The site on this bacterial ASCH domain-containing protein poses a problem of mixed chemistry. Its strands expose leucine and isoleucine side chains, while charged groups lie close by, so a binder must cover greasy surface without stranding charges away from water.

The target sequence is: MMIRSSPTRMRTSTASRPPDNISTPTMKPTTPPPAPFEDAVTFQFGDSPELADALLTLVLAGTKTATCGALHHFNDDEPVPRAGRRDVVLDGKGRPACVIETTSILIQRFDQVDEAFAVAEGEGPFPVWRDEHIAYFERNGGYAPDMLLVCERFRVVHIFDRQAS

The starting nanobody (VHH) is: EVQLVESGGGLVQPGGSLRLSCAASGFTISSYGMSWVRQAPGKGLEWIGVIQEGDRTYYNPSLKSLVTISRDNSKNTLYLQMNSLRAEDTATYYCARGGVIITEEGPSPGGIWGQGTTVTVSS

Here is the predicted structure of the unmutated complex.
């Protein structure tokens, strides 16, 4: 999301919603996640069905292993994740596609993001990542070089068979 | 030798308050961002917040109504004030220097962390 100048949807936010015991901050799945993942957080990368499918492809190929968001975009409905949390990633049609596990979290300033993290987001070289994120934050609530980001690394731990009949 | 030592943990009743301390030696805390994290039994580490070099503080939004981070530079000591404690706040609390890499196994190898102090919230 952030790497693609997609604005606020980092992991799972609905711009809308709800309760503490919940709620995926993002799109609800069109089919329930199978056991044992019935109660996992679900989310879609990006902000369109086409982008969600494109980013999921990078995740499944192992090219995208990181994601970040601005700390000020997190709230009770979209909490800061914990290492070890497993989330269900939805495809562009809202179907459960895979499970990712957050392997590390670094809360750091924008100007502290290093090249290894930026490249791990899978969407381009570091200067492109930096310029696009500066432009994005200037359009969306303000940019400062010392603004805090929630930087996550993750791995795929399960892939669902969505295409079998 | 760079060292962080937490103290002030213990048993507290629900609704109570507690102030944790983190004494630093071998470096000057006013020159660094300083963080608090916690780990509840059987759970991964949770970031609580940070106090930056300008004394600006940032908190996990889930916790910010419950916690306040401060420091006393003359004592080289970081504090975590916790109020309205609940059973789910039972955890080991750690202080750390700088940006905190939180892994499923604990703090990153090369980070500067204390040994932790345990808070138990129970009636």

Residues are numbered sequentially along each chain, not by an antibody scheme. All structures and binding effects described here are computed rather than measured.

## Tryptophan at 100

What does valine 100 to tryptophan do in the binder's CDR3? Predicted affinity decreases sharply. Val100 only grazes the target's Ile105, Leu106 and Ile107, and the mutant has no reliable pose, suggesting too little room for an indole ring.

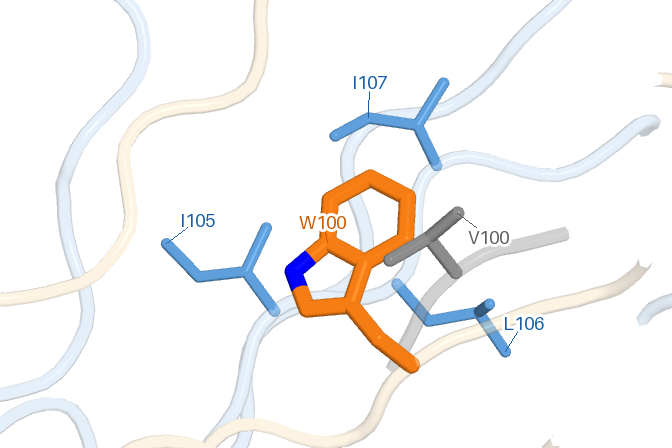
Valine 100 to tryptophan is overlaid on the earlier pose, with the old side chain gray, the new one orange and target Ile105, Leu106 and Ile107 blue. Each close-up shows one of several predicted models, with close polar atoms joined by dashes; the text goes by what most predictions agree on, which may be fewer bonds.

## Arginine at 58

How does tyrosine 58 to arginine fare in CDR2? It comes out far behind in the prediction. Tyr58 rests against the target's Leu71 and Leu148, whereas the mutant cannot be placed with confidence. A charged group probably suits those leucines poorly.

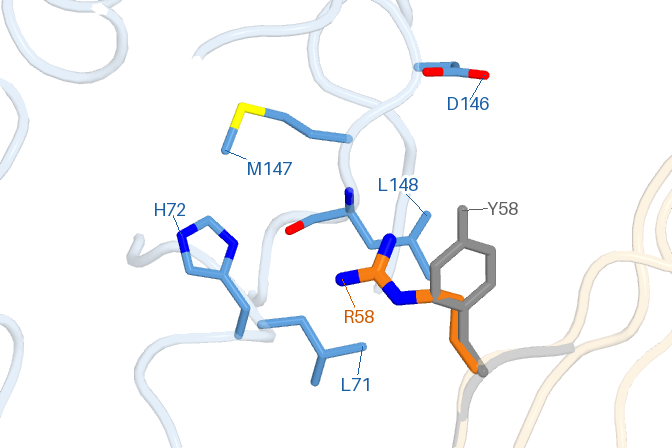
Tyrosine 58 to arginine is overlaid on the earlier pose near target Leu71, Asp146 and Leu148.

## Methionine at 58

What about a nonpolar edit, tyrosine 58 to methionine? Predicted affinity decreases greatly, and no dependable pose remains. Greasiness alone seems insufficient for the target's leucines, which may need a broad, rigid ring.

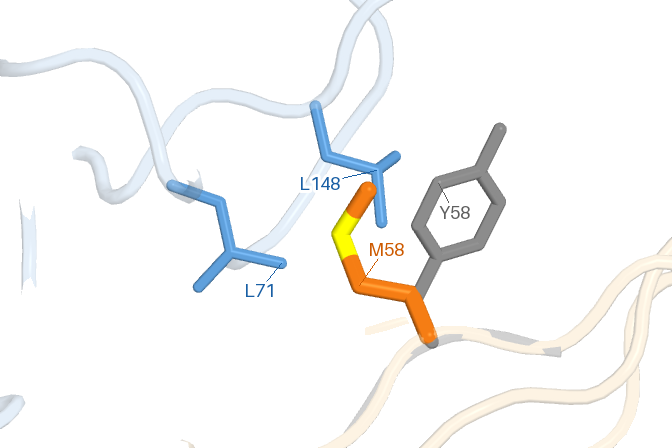
Tyrosine 58 to methionine is overlaid on the earlier pose beside target Leu71 and Leu148.

## Lysine at 100

What follows from valine 100 to lysine? This mutant falls far behind in the prediction. The binder sits differently, and Lys100 finds no lasting partner. Charge may be unwelcome beside the hydrophobic strand that valine brushes.

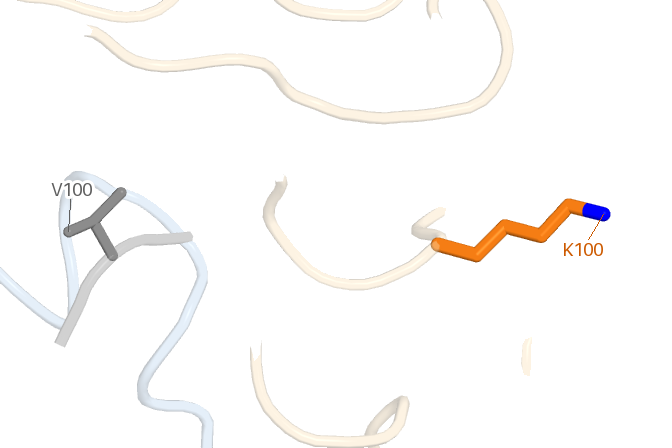
Valine 100 to lysine is shown with the earlier binder overlaid on the new pose.

## Tyrosine at 52

How does CDR2 respond to glutamine 52 to tyrosine? Predicted affinity decreases steeply. Gln52 lightly touches the target's Arg109 and Leu148, while the mutant's placement is uncertain. The ring may crowd this edge of the interface.

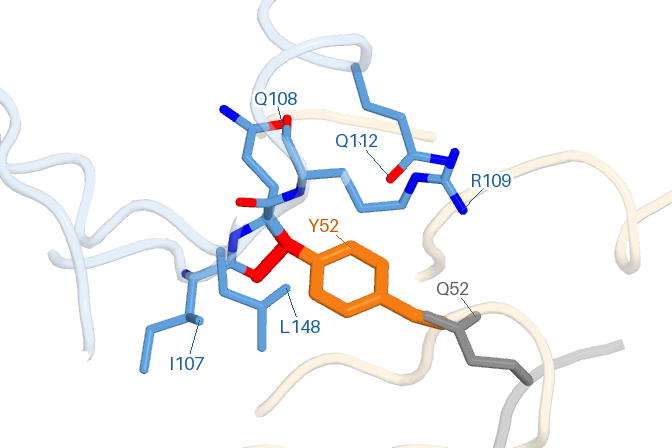
Glutamine 52 to tyrosine is shown near target Ile107, Arg109 and Leu148.

## Aspartate at 54

What happens with glycine 54 to aspartate, also in CDR2? Predicted affinity increases, and this mutant replaces the start as the working design. Neither residue holds a contact with the target, so direct contacts do not explain the gain.

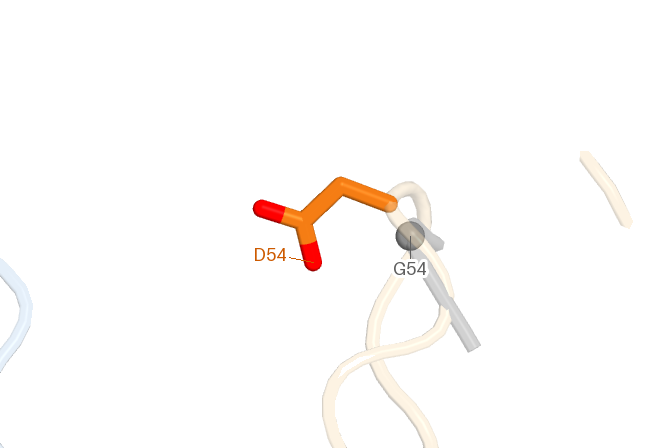
Glycine 54 to aspartate is shown with no target residue nearby.

## Lysine at 56

Where does arginine 56 to lysine leave the prediction? About level, and the working design keeps arginine. This CDR2 residue forms a salt bridge with the target's Asp146 that lysine does not maintain, so the bridge itself appears dispensable.

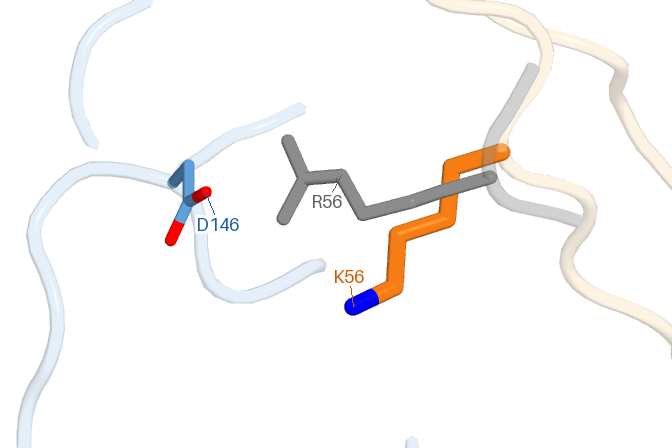
Arginine 56 to lysine is shown with target Asp146.

## Methionine at 58, with Asp54

What does tyrosine 58 to methionine do now that the binder carries Asp54? It comes out far behind in the prediction. The ring's packing against target Leu148 gives way to an unreliable pose, again suggesting that a flexible chain is a poor substitute.

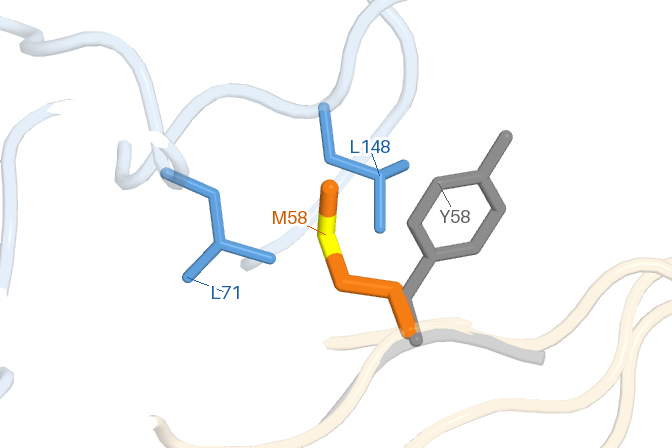
Tyrosine 58 to methionine is overlaid on the working design's pose by target Leu71 and Leu148.

## Glutamate at 103

How does threonine 103 to glutamate affect the binder's CDR3? Predicted affinity decreases. Both side chains skim the target's Ala83, Thr103 and Ser104, but the pose shifts. These unchanged light contacts offer no clear cause.

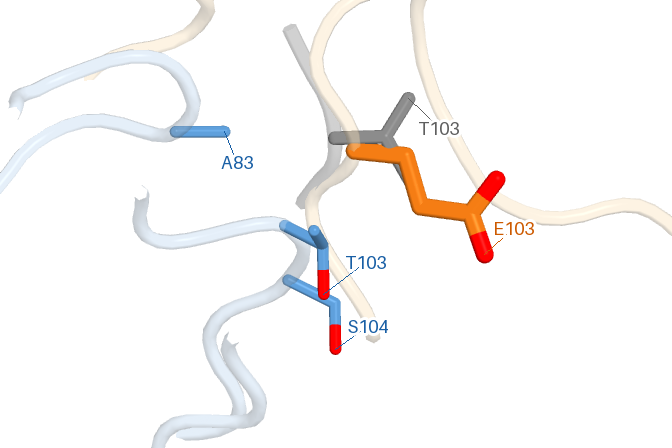
Binder threonine 103 to glutamate is shown with target Ala83, Thr103 and Ser104.

## Phenylalanine at 56

What comes of arginine 56 to phenylalanine? The mutant lands far behind in the prediction. The salt bridge to target Asp146 disappears, as does one between binder Glu53 and target Arg109. Since lysine is tolerated without the first bridge, the cost may lie in losing the positive charge or accommodating a ring.

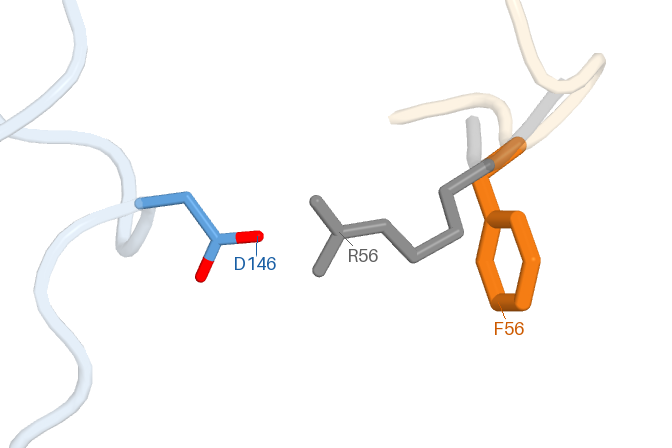
Arginine 56 to phenylalanine is shown with target Asp146.

## Lysine at 99

What does glycine 99 to lysine do in CDR3? It comes out ahead in the prediction and joins the working design. Gly99 scarcely reaches the target's Leu106 and Ile107, but lysine packs against Leu106, presumably through its hydrocarbon stem.

Elsewhere, binder Glu104 gains packing with target Glu101 and Thr103, plus a backbone hydrogen bond to the latter. These gains seem to outweigh the loss of two binder contacts, Glu53's bridge to target Arg109 and Pro61's packing on target Asn75.

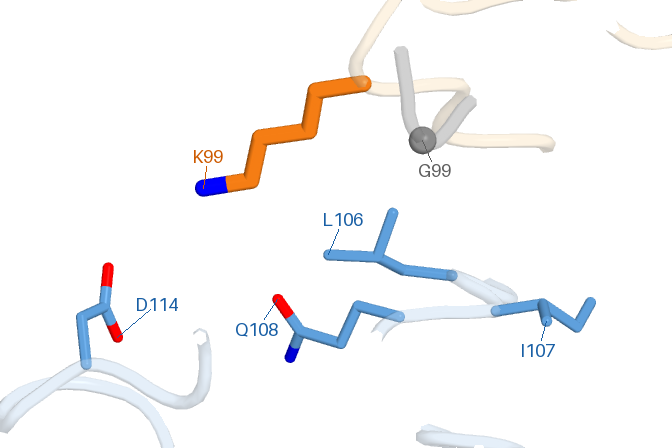
Glycine 99 to lysine is shown with target Leu106, Ile107, Gln108 and Asp114.

## Valine at 101

How does the neighbouring edit isoleucine 101 to valine compare? Predicted affinity is essentially unchanged, and isoleucine stays. Both residues lean on the target's Leu106, so the extra carbon appears to add little.

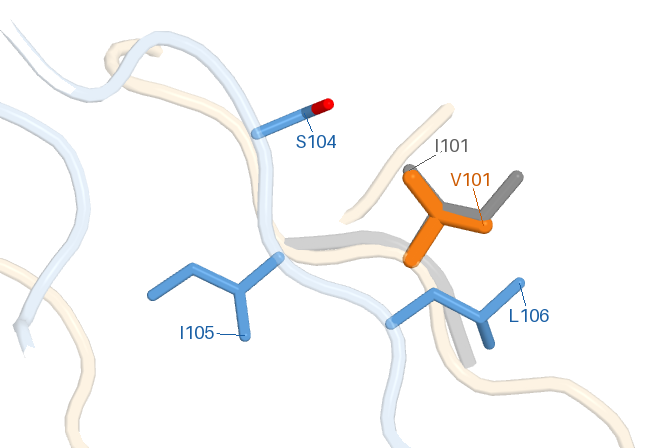
Isoleucine 101 to valine is shown with target Ser104, Ile105 and Leu106.

## Tryptophan at 58

What is the effect of tyrosine 58 to tryptophan? The prediction is roughly a tie, so tyrosine remains. Either ring lies against the target's Leu148, supporting the inference that this position needs an aromatic face.

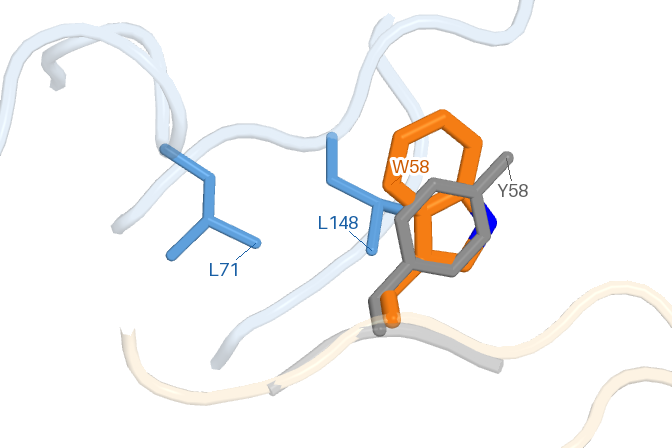
Tyrosine 58 to tryptophan is shown with target Leu71 and Leu148.

## Tyrosine at 56

How does arginine 56 to tyrosine turn out? Predicted affinity decreases sharply. Tyrosine has no stable contact to replace the bridge to target Asp146, and binder Glu104 loses its backbone hydrogen bond to target Thr103. As with phenylalanine, a neutral ring here seems to unsettle contacts elsewhere.

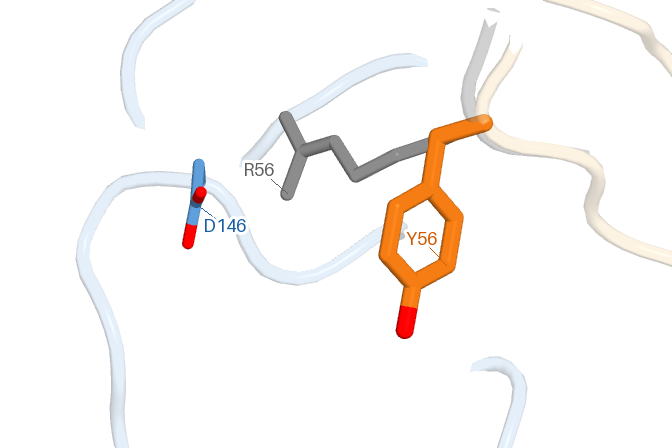
Arginine 56 to tyrosine is shown with target Asp146.

## Tyrosine at 100

What about valine 100 to tyrosine? It finishes far behind in the prediction. Tyrosine only brushes the target's Ile105, Leu106 and Ile107. Binder Leu45 gains a backbone hydrogen bond to target Ala83, but binder Glu104 loses its packing on target Ala83, Gly84 and Glu101. The added bulk may lever CDR3 out of place.

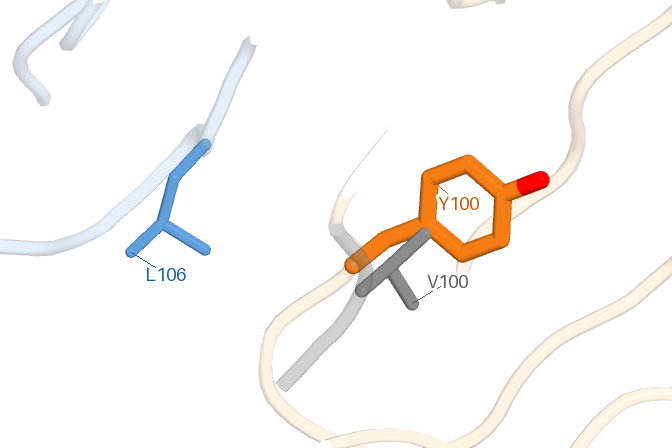
Valine 100 to tyrosine is shown with target Leu106.

## Arginine at 58, with Asp54 and Lys99

How does tyrosine 58 to arginine behave in the current working design? Predicted affinity decreases by a wide margin. Packing against target Leu148 is lost, the binder shifts, and arginine finds no steady partner, consistent with a preference for an aromatic ring.

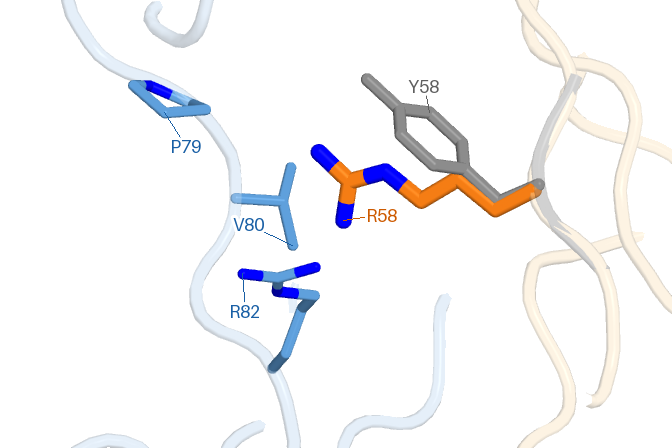
Tyrosine 58 to arginine is shown near target Pro79, Val80 and Arg82, with the earlier binder overlaid on the new pose.

## Glycine at 108

What does serine 108 to glycine do in CDR3? Predicted affinity increases, and the edit is carried forward. Neither residue makes lasting contact with the target, leaving the gain unexplained, although glycine might let the loop bend more easily.

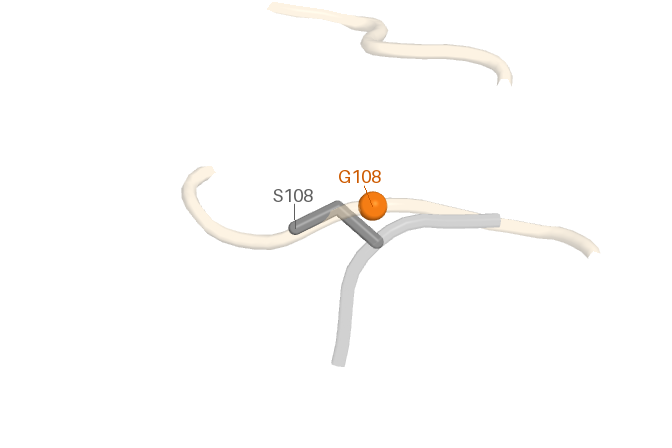
Serine 108 to glycine is shown with no target residue nearby.

## Tryptophan at 99

Where does lysine 99 to tryptophan come out? Far behind in the prediction. Lysine lies along the target's Leu106, whereas tryptophan settles against target Arg109 and Leu148. This different packing apparently fails to replace what lysine provides.

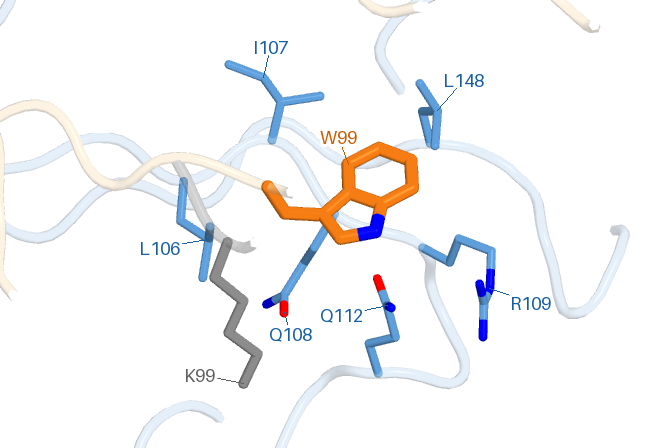
Lysine 99 to tryptophan is shown with target Leu106, Arg109 and Leu148.

## What this target wants

The best design combines glycine 54 to aspartate, glycine 99 to lysine and serine 108 to glycine. It comes out far ahead of the start in the prediction, with a confidently modelled interface.

Its sequence is: EVQLVESGGGLVQPGGSLRLSCAASGFTISSYGMSWVRQAPGKGLEWIGVIQEDDRTYYNPSLKSLVTISRDNSKNTLYLQMNSLRAEDTATYYCARGKVIITEEGPGPGGIWGQGTTVTVSS

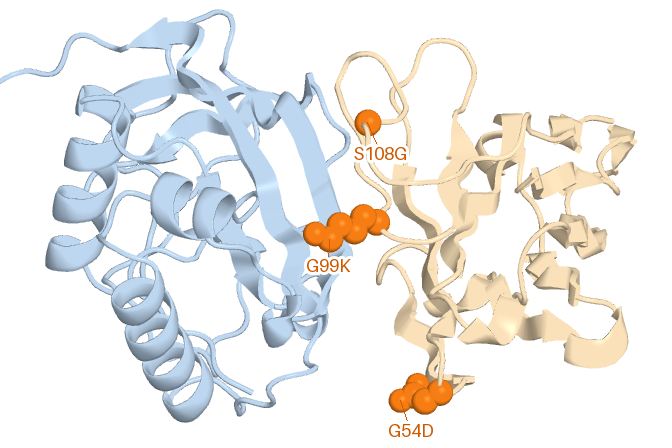
The whole complex shows the target in pale blue and the binder in pale orange, with side chains that differ from the start as orange spheres.

The predictions favor a CDR3 that pairs with the target's strand, through backbone hydrogen bonds from binder Ile102 to target Ile105 and from binder Glu104 to target Thr103. They favor covering target Leu106 with lysine at binder position 99 and isoleucine or valine at 101, while 100 stays compact. In CDR2, they favor tyrosine or tryptophan at 58 against target Leu148, and arginine or lysine at 56. Binder Asp54 and Gly108 help without steady contact.

The binder's framework also carries the modelled interface, though no mutant tests it. Glu46 pairs with target Arg82, Trp47 covers target Leu71 and Ile107, Asn60 meets target Val80, and Pro61 rests on target Leu71 and Phe74.

On the binder, the predictions disfavor tyrosine at 52, phenylalanine or tyrosine at 56, methionine or arginine at 58, tryptophan at 99, large rings or lysine at 100, and glutamate at 103.